# Shaping a minibinder against an archaeal ferredoxin

A tryptophan on a helix near the end of the target chain was the landmark of this site. Around it lay leucines, alanines and a valine, with several arginines and a short loop nearby. The target was a 4Fe-4S ferredoxin from a Candidatus Bathyarchaeota archaeon, and its partner was a 66-residue minibinder. All structures and binding effects described here were inferred by computation, not measured.

Target sequence: MLARGKLPELRHVLSISVASRLIRNARVLLYSECLRDEWPELLAQEAEGHVALCACLERDHICHITAKLATMIVMGAPRAFKVLTVDGSPHCLQLHFAIRQAARITGRELPIRHLVIEKGQLYEVEPAVVRAARHLSELQGLWSQARGTSDK

Starting binder: GSYRERLKRALRELMEKYSGDPEAARFIRLVRDIDDMDNEDLEDAIEIGAAIVRARGLPPFEFEPQ

This is the structural model for those sequences.
């Protein structure tokens, strides 16, 4: 019996129709394509319950990704987004920017979660850190300490 | 515009003024290139930096957002 989830079907964000019935009311996982090779078990785990769409921001233009996501929000009516990348890669950071910018463009309020993988561990990152940081998990740690600093 | 340039200047001043503190130095290394940030990015970066300064017990960073 498979103890872990299997890799999601390979679907590229730029290739799917924004009006696809897969998108309607779906929780969408946006992820960097490299995770299929680098962190397949974590990708499979986080893809559960989601329609998984990938991007390669070394080759895909950020403007195309952002425009596609904005159109998807308006026309596809997904229920939520979760973004998953490795940490510390400038190109992967752009995927986190793209969904925030798409939401801003549309004026739609919807749940967006940002997750990164650093040294095999999963970290959830707040939007302010996404906007400011080049290394998301580390700045998130500093900010969490600064805001929630108490002796426990 | 002039607001964005004021924000960029403010973030650079924060970084320079507090670069001697170990946690502020970590913030400086972890923040994105200032020239790649828009107004919301810069505002959030300044907020994070200011919070770190406060948590370290350093003289507070003052910025007028006009």
């Amino acid at each position: 019996m498979l103890a872990r989830g299997k890799l999601p079907e390979l679907r590229h964000v730029l290739s799917i129709s924004v009006a696809s019935r897969l998108i309607r009311n779906a929780r969408v996982l946006l992820y960097s394509e490299c995770l299929r090779d680098e962190w397949p078990e974590l990708l499979a785990q986080e893809a559960e319950g989601h329609v998984a769409l990938c991007a390669c921001l070394e080759r895909d233009h950020i403007c195309h990704i952002t425009a596609k996501l904005a159109t998807m929000i308006v026309m596809g009516a997904p229920r939520a987004f979760k973004v998953l990348t490795v940490d510390g890669s400038p190109h992967c950071l752009q995927l986190h920017f793209a969904i925030r910018q798409a939401a801003r463009i549309t004026g739609r309020e919807l749940p967006i979660r940002h997750l990164v993988i650093e040294k095999g561990q999963l970290y959830e990152v707040e939007p302010a850190v996404v906007r400011a940081a080049r290394h998301l998990s580390e700045l998130q740690g500093l900010w969490s300490q600064a805001r929630g600093t108490s002796d426990k | 515009g002039s607001y964005r340039e004021r924000l960029k200047r403010a973030l650079r001043e924060l970084m320079e003024k507090y670069s001697g503190d170990p946690e502020a130095a970590r913030f400086i290394r972890l923040v994105r290139d200032i020239d790649d940030m828009d107004n919301e990015d810069l505002e959030d970066a300044i907020e994070i930096g200011a919070a770190i300064v406060r948590a370290r017990g350093l003289p507070p960073f003052e910025f007028e957002p006009q």

At the start, the binder's third helix placed Ile48 against that tryptophan, target Trp143, while its second helix lay against target Leu139 and Leu142. Between these helices, binder Arg32 ran along target Ala132, Ala133 and Arg134. Each candidate was made from, and compared with, the parent sequence, meaning the best design up to that point.

## 1. Serine in place of Arg32

With serine in place of binder Arg32, predicted affinity fell sharply. The arginine had rested against target Phe97, Ala132, Ala133 and Arg134, hydrogen-bonded to the backbone of Arg131, and paired its own backbone with that of Ala132. The candidate could not be placed reliably on the target. Serine was probably too short to cover the same surface, and Arg32 stayed.

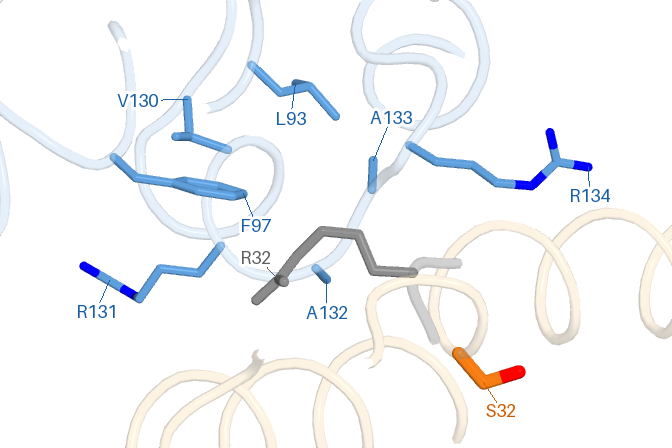
Serine (orange) in place of binder Arg32 (gray), overlaid on the parent's pose, with target residues (blue) including Phe97 and Arg131 to Arg134. Here and below, any dashes link polar atoms that lie close in one sampled model; the text follows the consensus of the predictions, so the two can differ.

## 2. Arginine in place of Lys8

Arginine in place of Lys8, in the binder's first helix, left the ranking essentially unchanged. Neither residue made lasting contact with the target, and both carried a positive charge. The substitution was not kept.

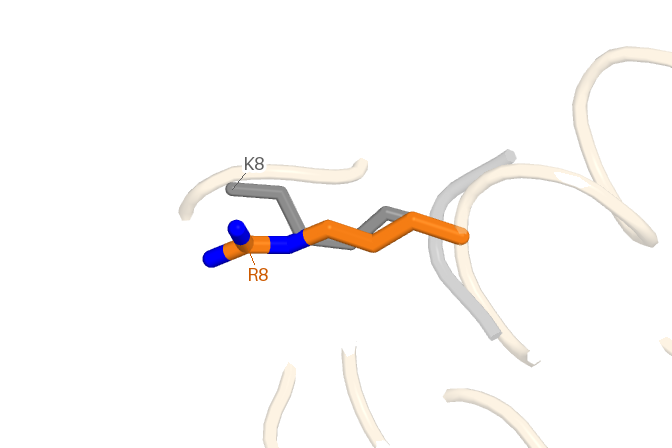
Arginine in place of binder Lys8, with no target residue near enough to draw.

## 3. Isoleucine in place of Ala24

The candidate with isoleucine in place of Ala24, in the binder's second helix, ranked higher. Neither side chain touched the target consistently, so the contacts did not explain the gain. Better packing within the binder was one possibility. Ile24 entered the parent sequence.

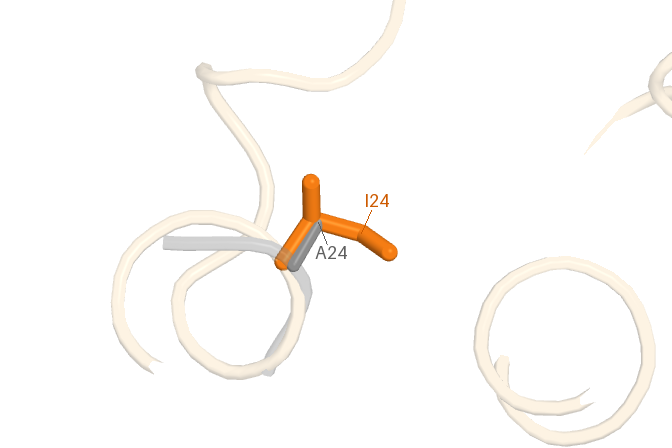
Isoleucine in place of binder Ala24, too far from the target for any of its residues to appear.

## 4. Asparagine in place of Asp44

Asparagine in place of Asp44, in the binder's third helix, was expected to reduce affinity. The amide still lay against target Ala128, but the salt bridge to target Arg131 went, with no hydrogen bond from position 44 replacing it. Binder Asp38 and Asp41 paired with that arginine instead, and Glu47 met target Trp143. Meanwhile, binder Arg29 lost its backbone hydrogen bond to target Arg134, and Ile48 left target Ala128. The losses apparently outweighed the gains, though no single cause stood out. The parent sequence was retained.

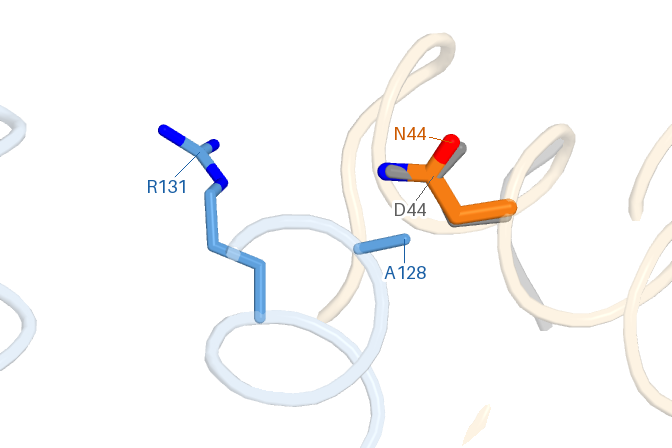
Asparagine in place of binder Asp44, beside target Ala128 and Arg131.

## 5. Serine in place of Ala55

Predicted affinity held steady with serine in place of Ala55, late in the binder's third helix. Both small residues sat against target Ala146, and the added hydroxyl found no hydrogen-bond partner on the target. Alanine remained.

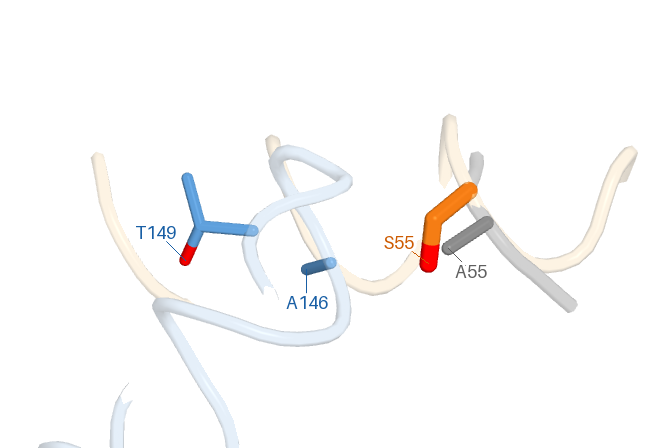
Serine in place of binder Ala55, with target Ala146 and Thr149.

## 6. Isoleucine in place of Asp41

With isoleucine in place of Asp41, early in the third helix, the binder was predicted to bind much more weakly. Isoleucine kept the contact with target Arg131 and added Ala132. However, binder Arg29 and Arg32 lost contacts with target Arg134, and Ile48 parted from target Val129. A branched hydrocarbon probably suited the positive Arg131 less well than an acid did, and may have displaced its neighbours. The candidate was dropped.

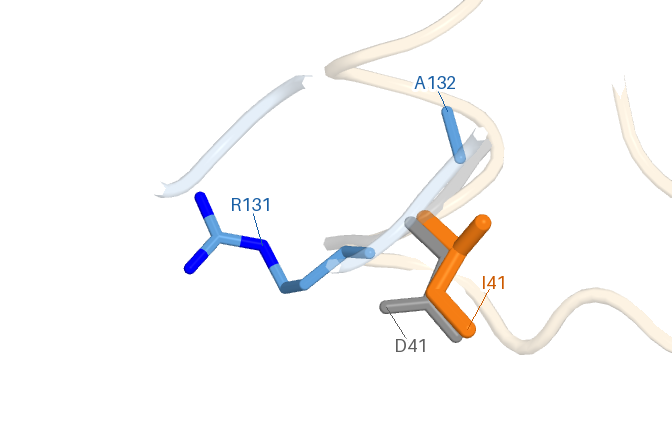
Isoleucine in place of binder Asp41, next to target Arg131 and Ala132.

## 7. Aspartate in place of Val31

Aspartate in place of Val31, in the binder's loop, was expected to hurt badly. Valine had only grazed target Ala132, Ala133 and Arg134, yet the candidate yielded no dependable model of the complex. The charge may have been costly to shield from water, or may have altered the loop that presented Arg32. Valine was kept.

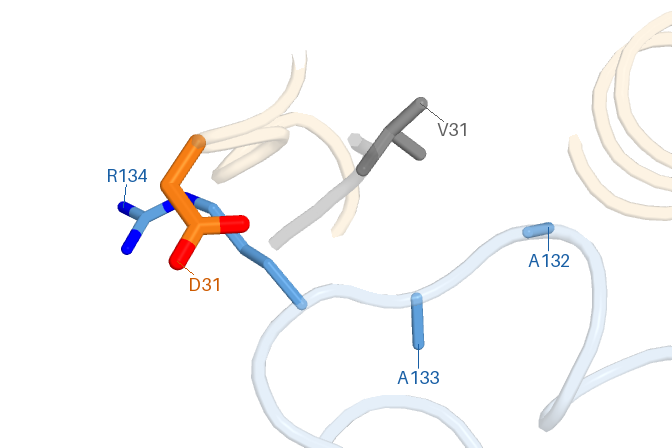
Aspartate in place of binder Val31, superimposed on the parent's pose near target Ala132, Ala133 and Arg134.

## 8. Alanine in place of Leu30

Alanine in place of Leu30, at the end of the binder's second helix, raised predicted affinity. Like leucine, it touched target Glu138 and Leu139 and shared a main-chain hydrogen bond with Arg134, but it also bonded to the main chain of His135. Elsewhere, binder Glu23 gained a hydrogen bond to target Gln145, Glu40 a salt bridge to target Arg131, and Glu47 contact with target Trp143. The smaller side chain plausibly let the backbones settle closer together. Ala30 was carried forward with Ile24.

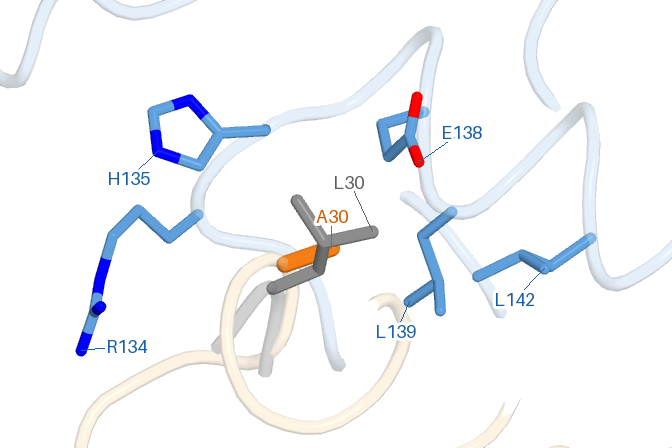
Alanine in place of binder Leu30, among target Arg134, His135, Glu138, Leu139 and Leu142.

## 9. Glutamate in place of Asp41

Glutamate in place of binder Asp41 made no appreciable difference to the ranking. The longer acid still leaned on target Arg131, although binder Ile48 lost touch with target Ala128 and Val129. Set beside the isoleucine result, this suggested that acidic character mattered more here than exact length. Asp41 stayed.

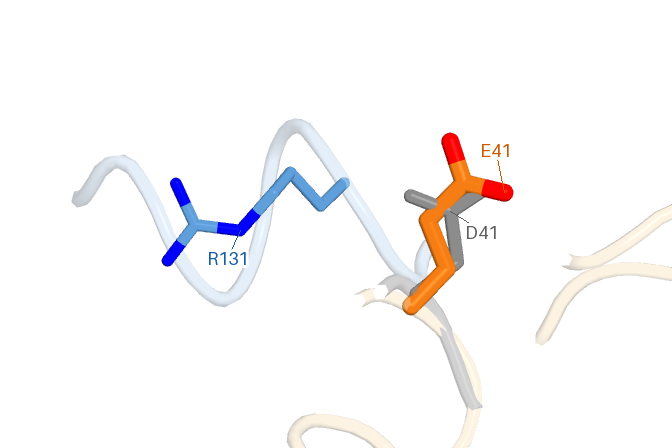
Glutamate in place of binder Asp41, alongside target Arg131.

## 10. Serine in place of Asp44

With serine in place of Asp44, the binder was predicted to bind more tightly. Serine stayed against target Ala128 and exchanged the salt bridge to target Arg131 for a hydrogen bond, while binder Glu40 let go of that arginine.

Negative charge was therefore not required at position 44. A compact side chain that still bonded to Arg131 may have fitted best, since asparagine had made no such bond, although it was tried in an earlier parent. Ser44 joined the parent sequence.

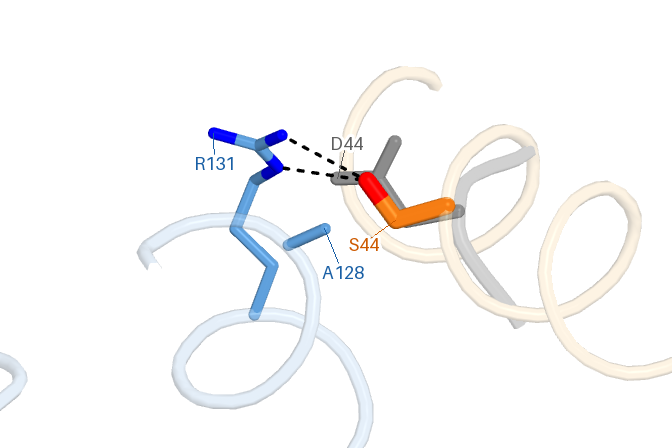
Serine in place of binder Asp44, with target Ala128 and Arg131.

## 11. Serine in place of Arg32, in the updated parent

Serine in place of binder Arg32, now alongside Ile24, Ala30 and Ser44, ranked far lower. It hydrogen-bonded to the backbone of target Ala132, Ala133 and Arg134, but lacked arginine's packing on those residues and Phe97, as well as its bond to the Arg131 backbone. Target Arg131 also traded binder Ser44 for salt bridges with Glu40 and Asp41. The new polar contacts apparently could not replace the long side chain, and Arg32 was retained.

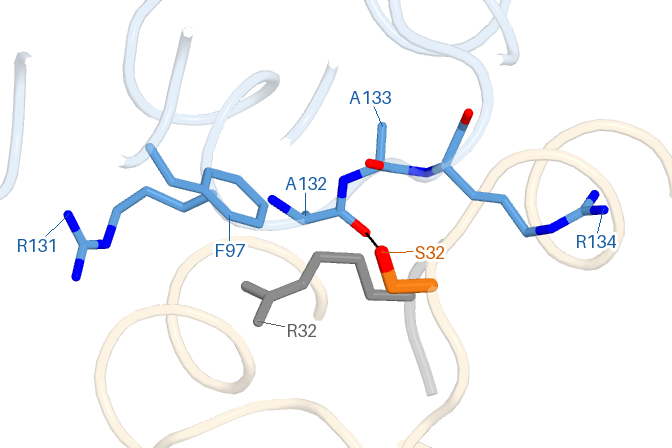
Serine in place of binder Arg32, facing target Phe97 and Arg131 to Arg134.

## 12. Isoleucine in place of Glu23

Isoleucine in place of Glu23, in the binder's second helix, was expected neither to help nor to hurt. Glutamate had lain against target Leu142 and hydrogen-bonded to Gln145, whereas isoleucine merely brushed Leu142. Binder Glu40 gained a salt bridge to target Arg100, so the lost contacts may have been minor or offset. The parent sequence kept Glu23.

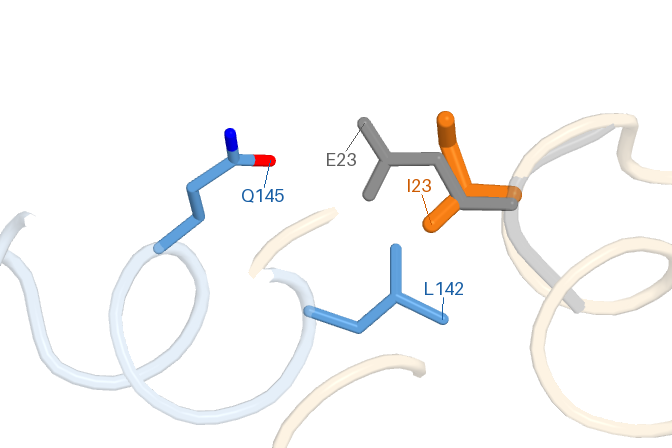
Isoleucine in place of binder Glu23, near target Leu142 and Gln145.

## 13. Asparagine in place of Ala45

Asparagine in place of Ala45, in the binder's third helix, caused a large fall in predicted affinity. Alanine had made only glancing contact with target Ala132, and with asparagine the binder's placement became uncertain. There may have been too little room for a larger, polar group. Ala45 stayed.

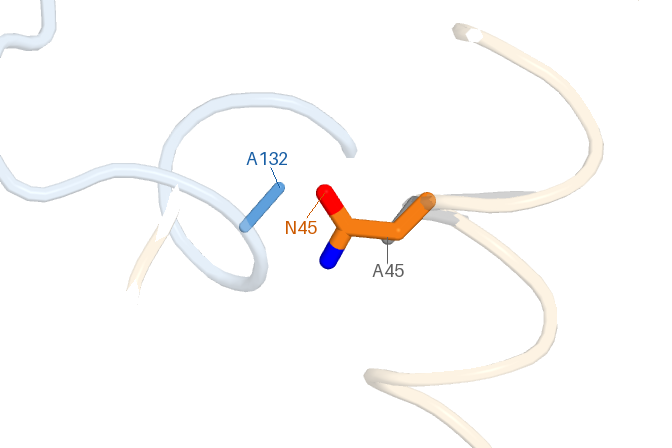
Asparagine in place of binder Ala45, overlaid on the parent's pose beside target Ala132.

## 14. Asparagine in place of Arg32

Asparagine in place of binder Arg32 was expected to reduce affinity greatly. Of arginine's contacts, only the main-chain hydrogen bond with target Ala132 survived. The amide offered polarity but seemingly lacked the reach to meet target Phe97, and the candidate was set aside.

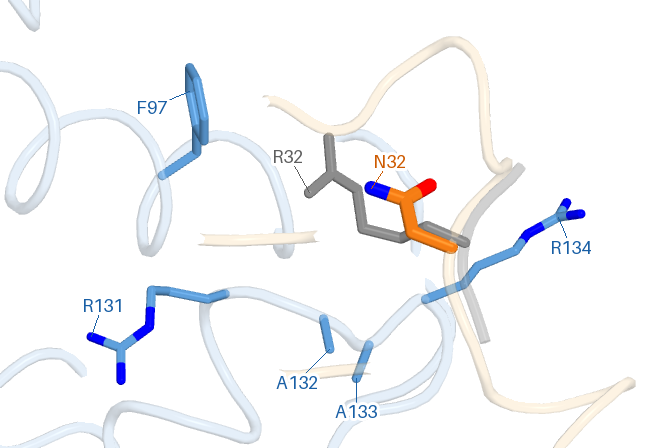
Asparagine in place of binder Arg32, with target Phe97 and Arg131 to Arg134.

## 15. Alanine in place of Arg32

The candidate with alanine in place of binder Arg32 ranked far below its parent. It too kept only the main-chain bond to target Ala132. Binder Glu40 paired with target Arg131 as Ser44 lost its bond there, and Ile48 left target Ala128. Backbone pairing alone appeared insufficient, so arginine remained.

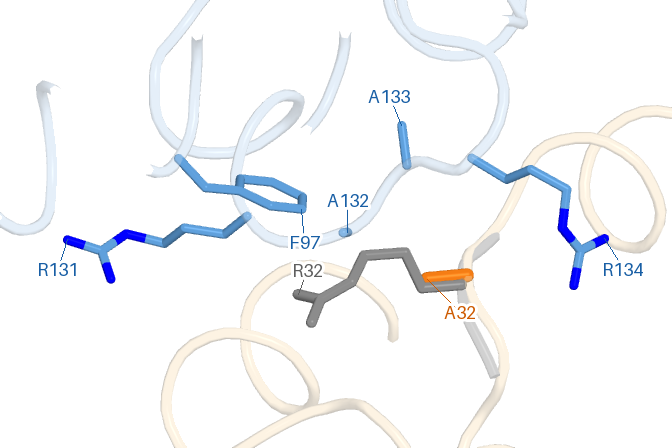
Alanine in place of binder Arg32, opposite target Phe97 and Arg131 to Arg134.

## 16. Isoleucine in place of Glu47

With isoleucine in place of Glu47, in the binder's third helix, predicted affinity fell steeply. Glutamate had rested against target Trp143, but no convincing bound arrangement emerged for isoleucine. A flexible chain with a charged tip may have lain along the ring more easily than a branched hydrocarbon could. The substitution was not adopted.

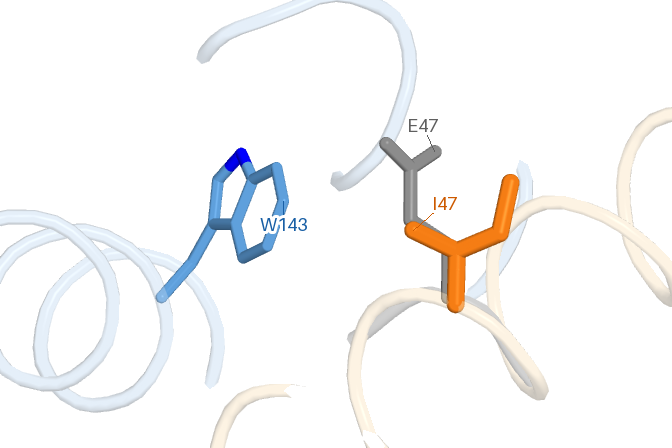
Isoleucine in place of binder Glu47, superimposed on the parent's pose next to target Trp143.

## The final design and what the target favored

Candidate 10 was the best overall. It carried isoleucine in place of Ala24, alanine in place of Leu30 and serine in place of Asp44. It ranked far above the starting binder, and its interface was predicted with confidence.

Final binder: GSYRERLKRALRELMEKYSGDPEIARFIRAVRDIDDMDNEDLESAIEIGAAIVRARGLPPFEFEPQ

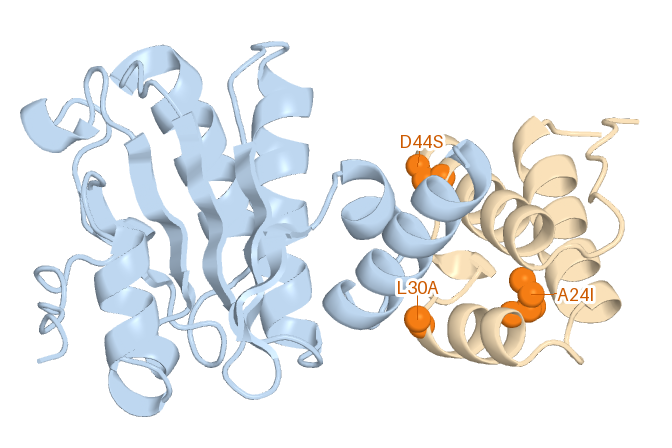
The final complex, with the target pale blue, the binder pale orange, and binder side chains Ile24, Ala30 and Ser44 as orange spheres.

The predictions most clearly favored arginine at binder position 32, reaching target Phe97 and lying along the stretch from Arg131 to Arg134. Nearby, they preferred a small residue at position 30, its backbone paired with target Arg134 and His135. Facing target Arg131, they favored an acid of either length at position 41 and a small hydroxyl side chain at 44. Isoleucine was preferred at 24, for reasons the contacts did not reveal.

The target's hydrophobic patch was covered by binder Ile48 on Ala128, Val129, Leu139 and Trp143, with Phe27 on target Leu139, Ala51 on target Trp143 and Ile52 on target Leu142. These binder positions were never varied, so the case for nonpolar side chains there rested on modelled contacts alone. Positions 8, 23 and 55 tolerated the substitutions tried.

The predictions argued against shortening Arg32, putting aspartate at 31, placing asparagine at 44 or 45, and replacing the acids at 41 or 47 with isoleucine. Val31 and Ala45 carried a wider lesson: a residue that scarcely met the target was not necessarily free to change.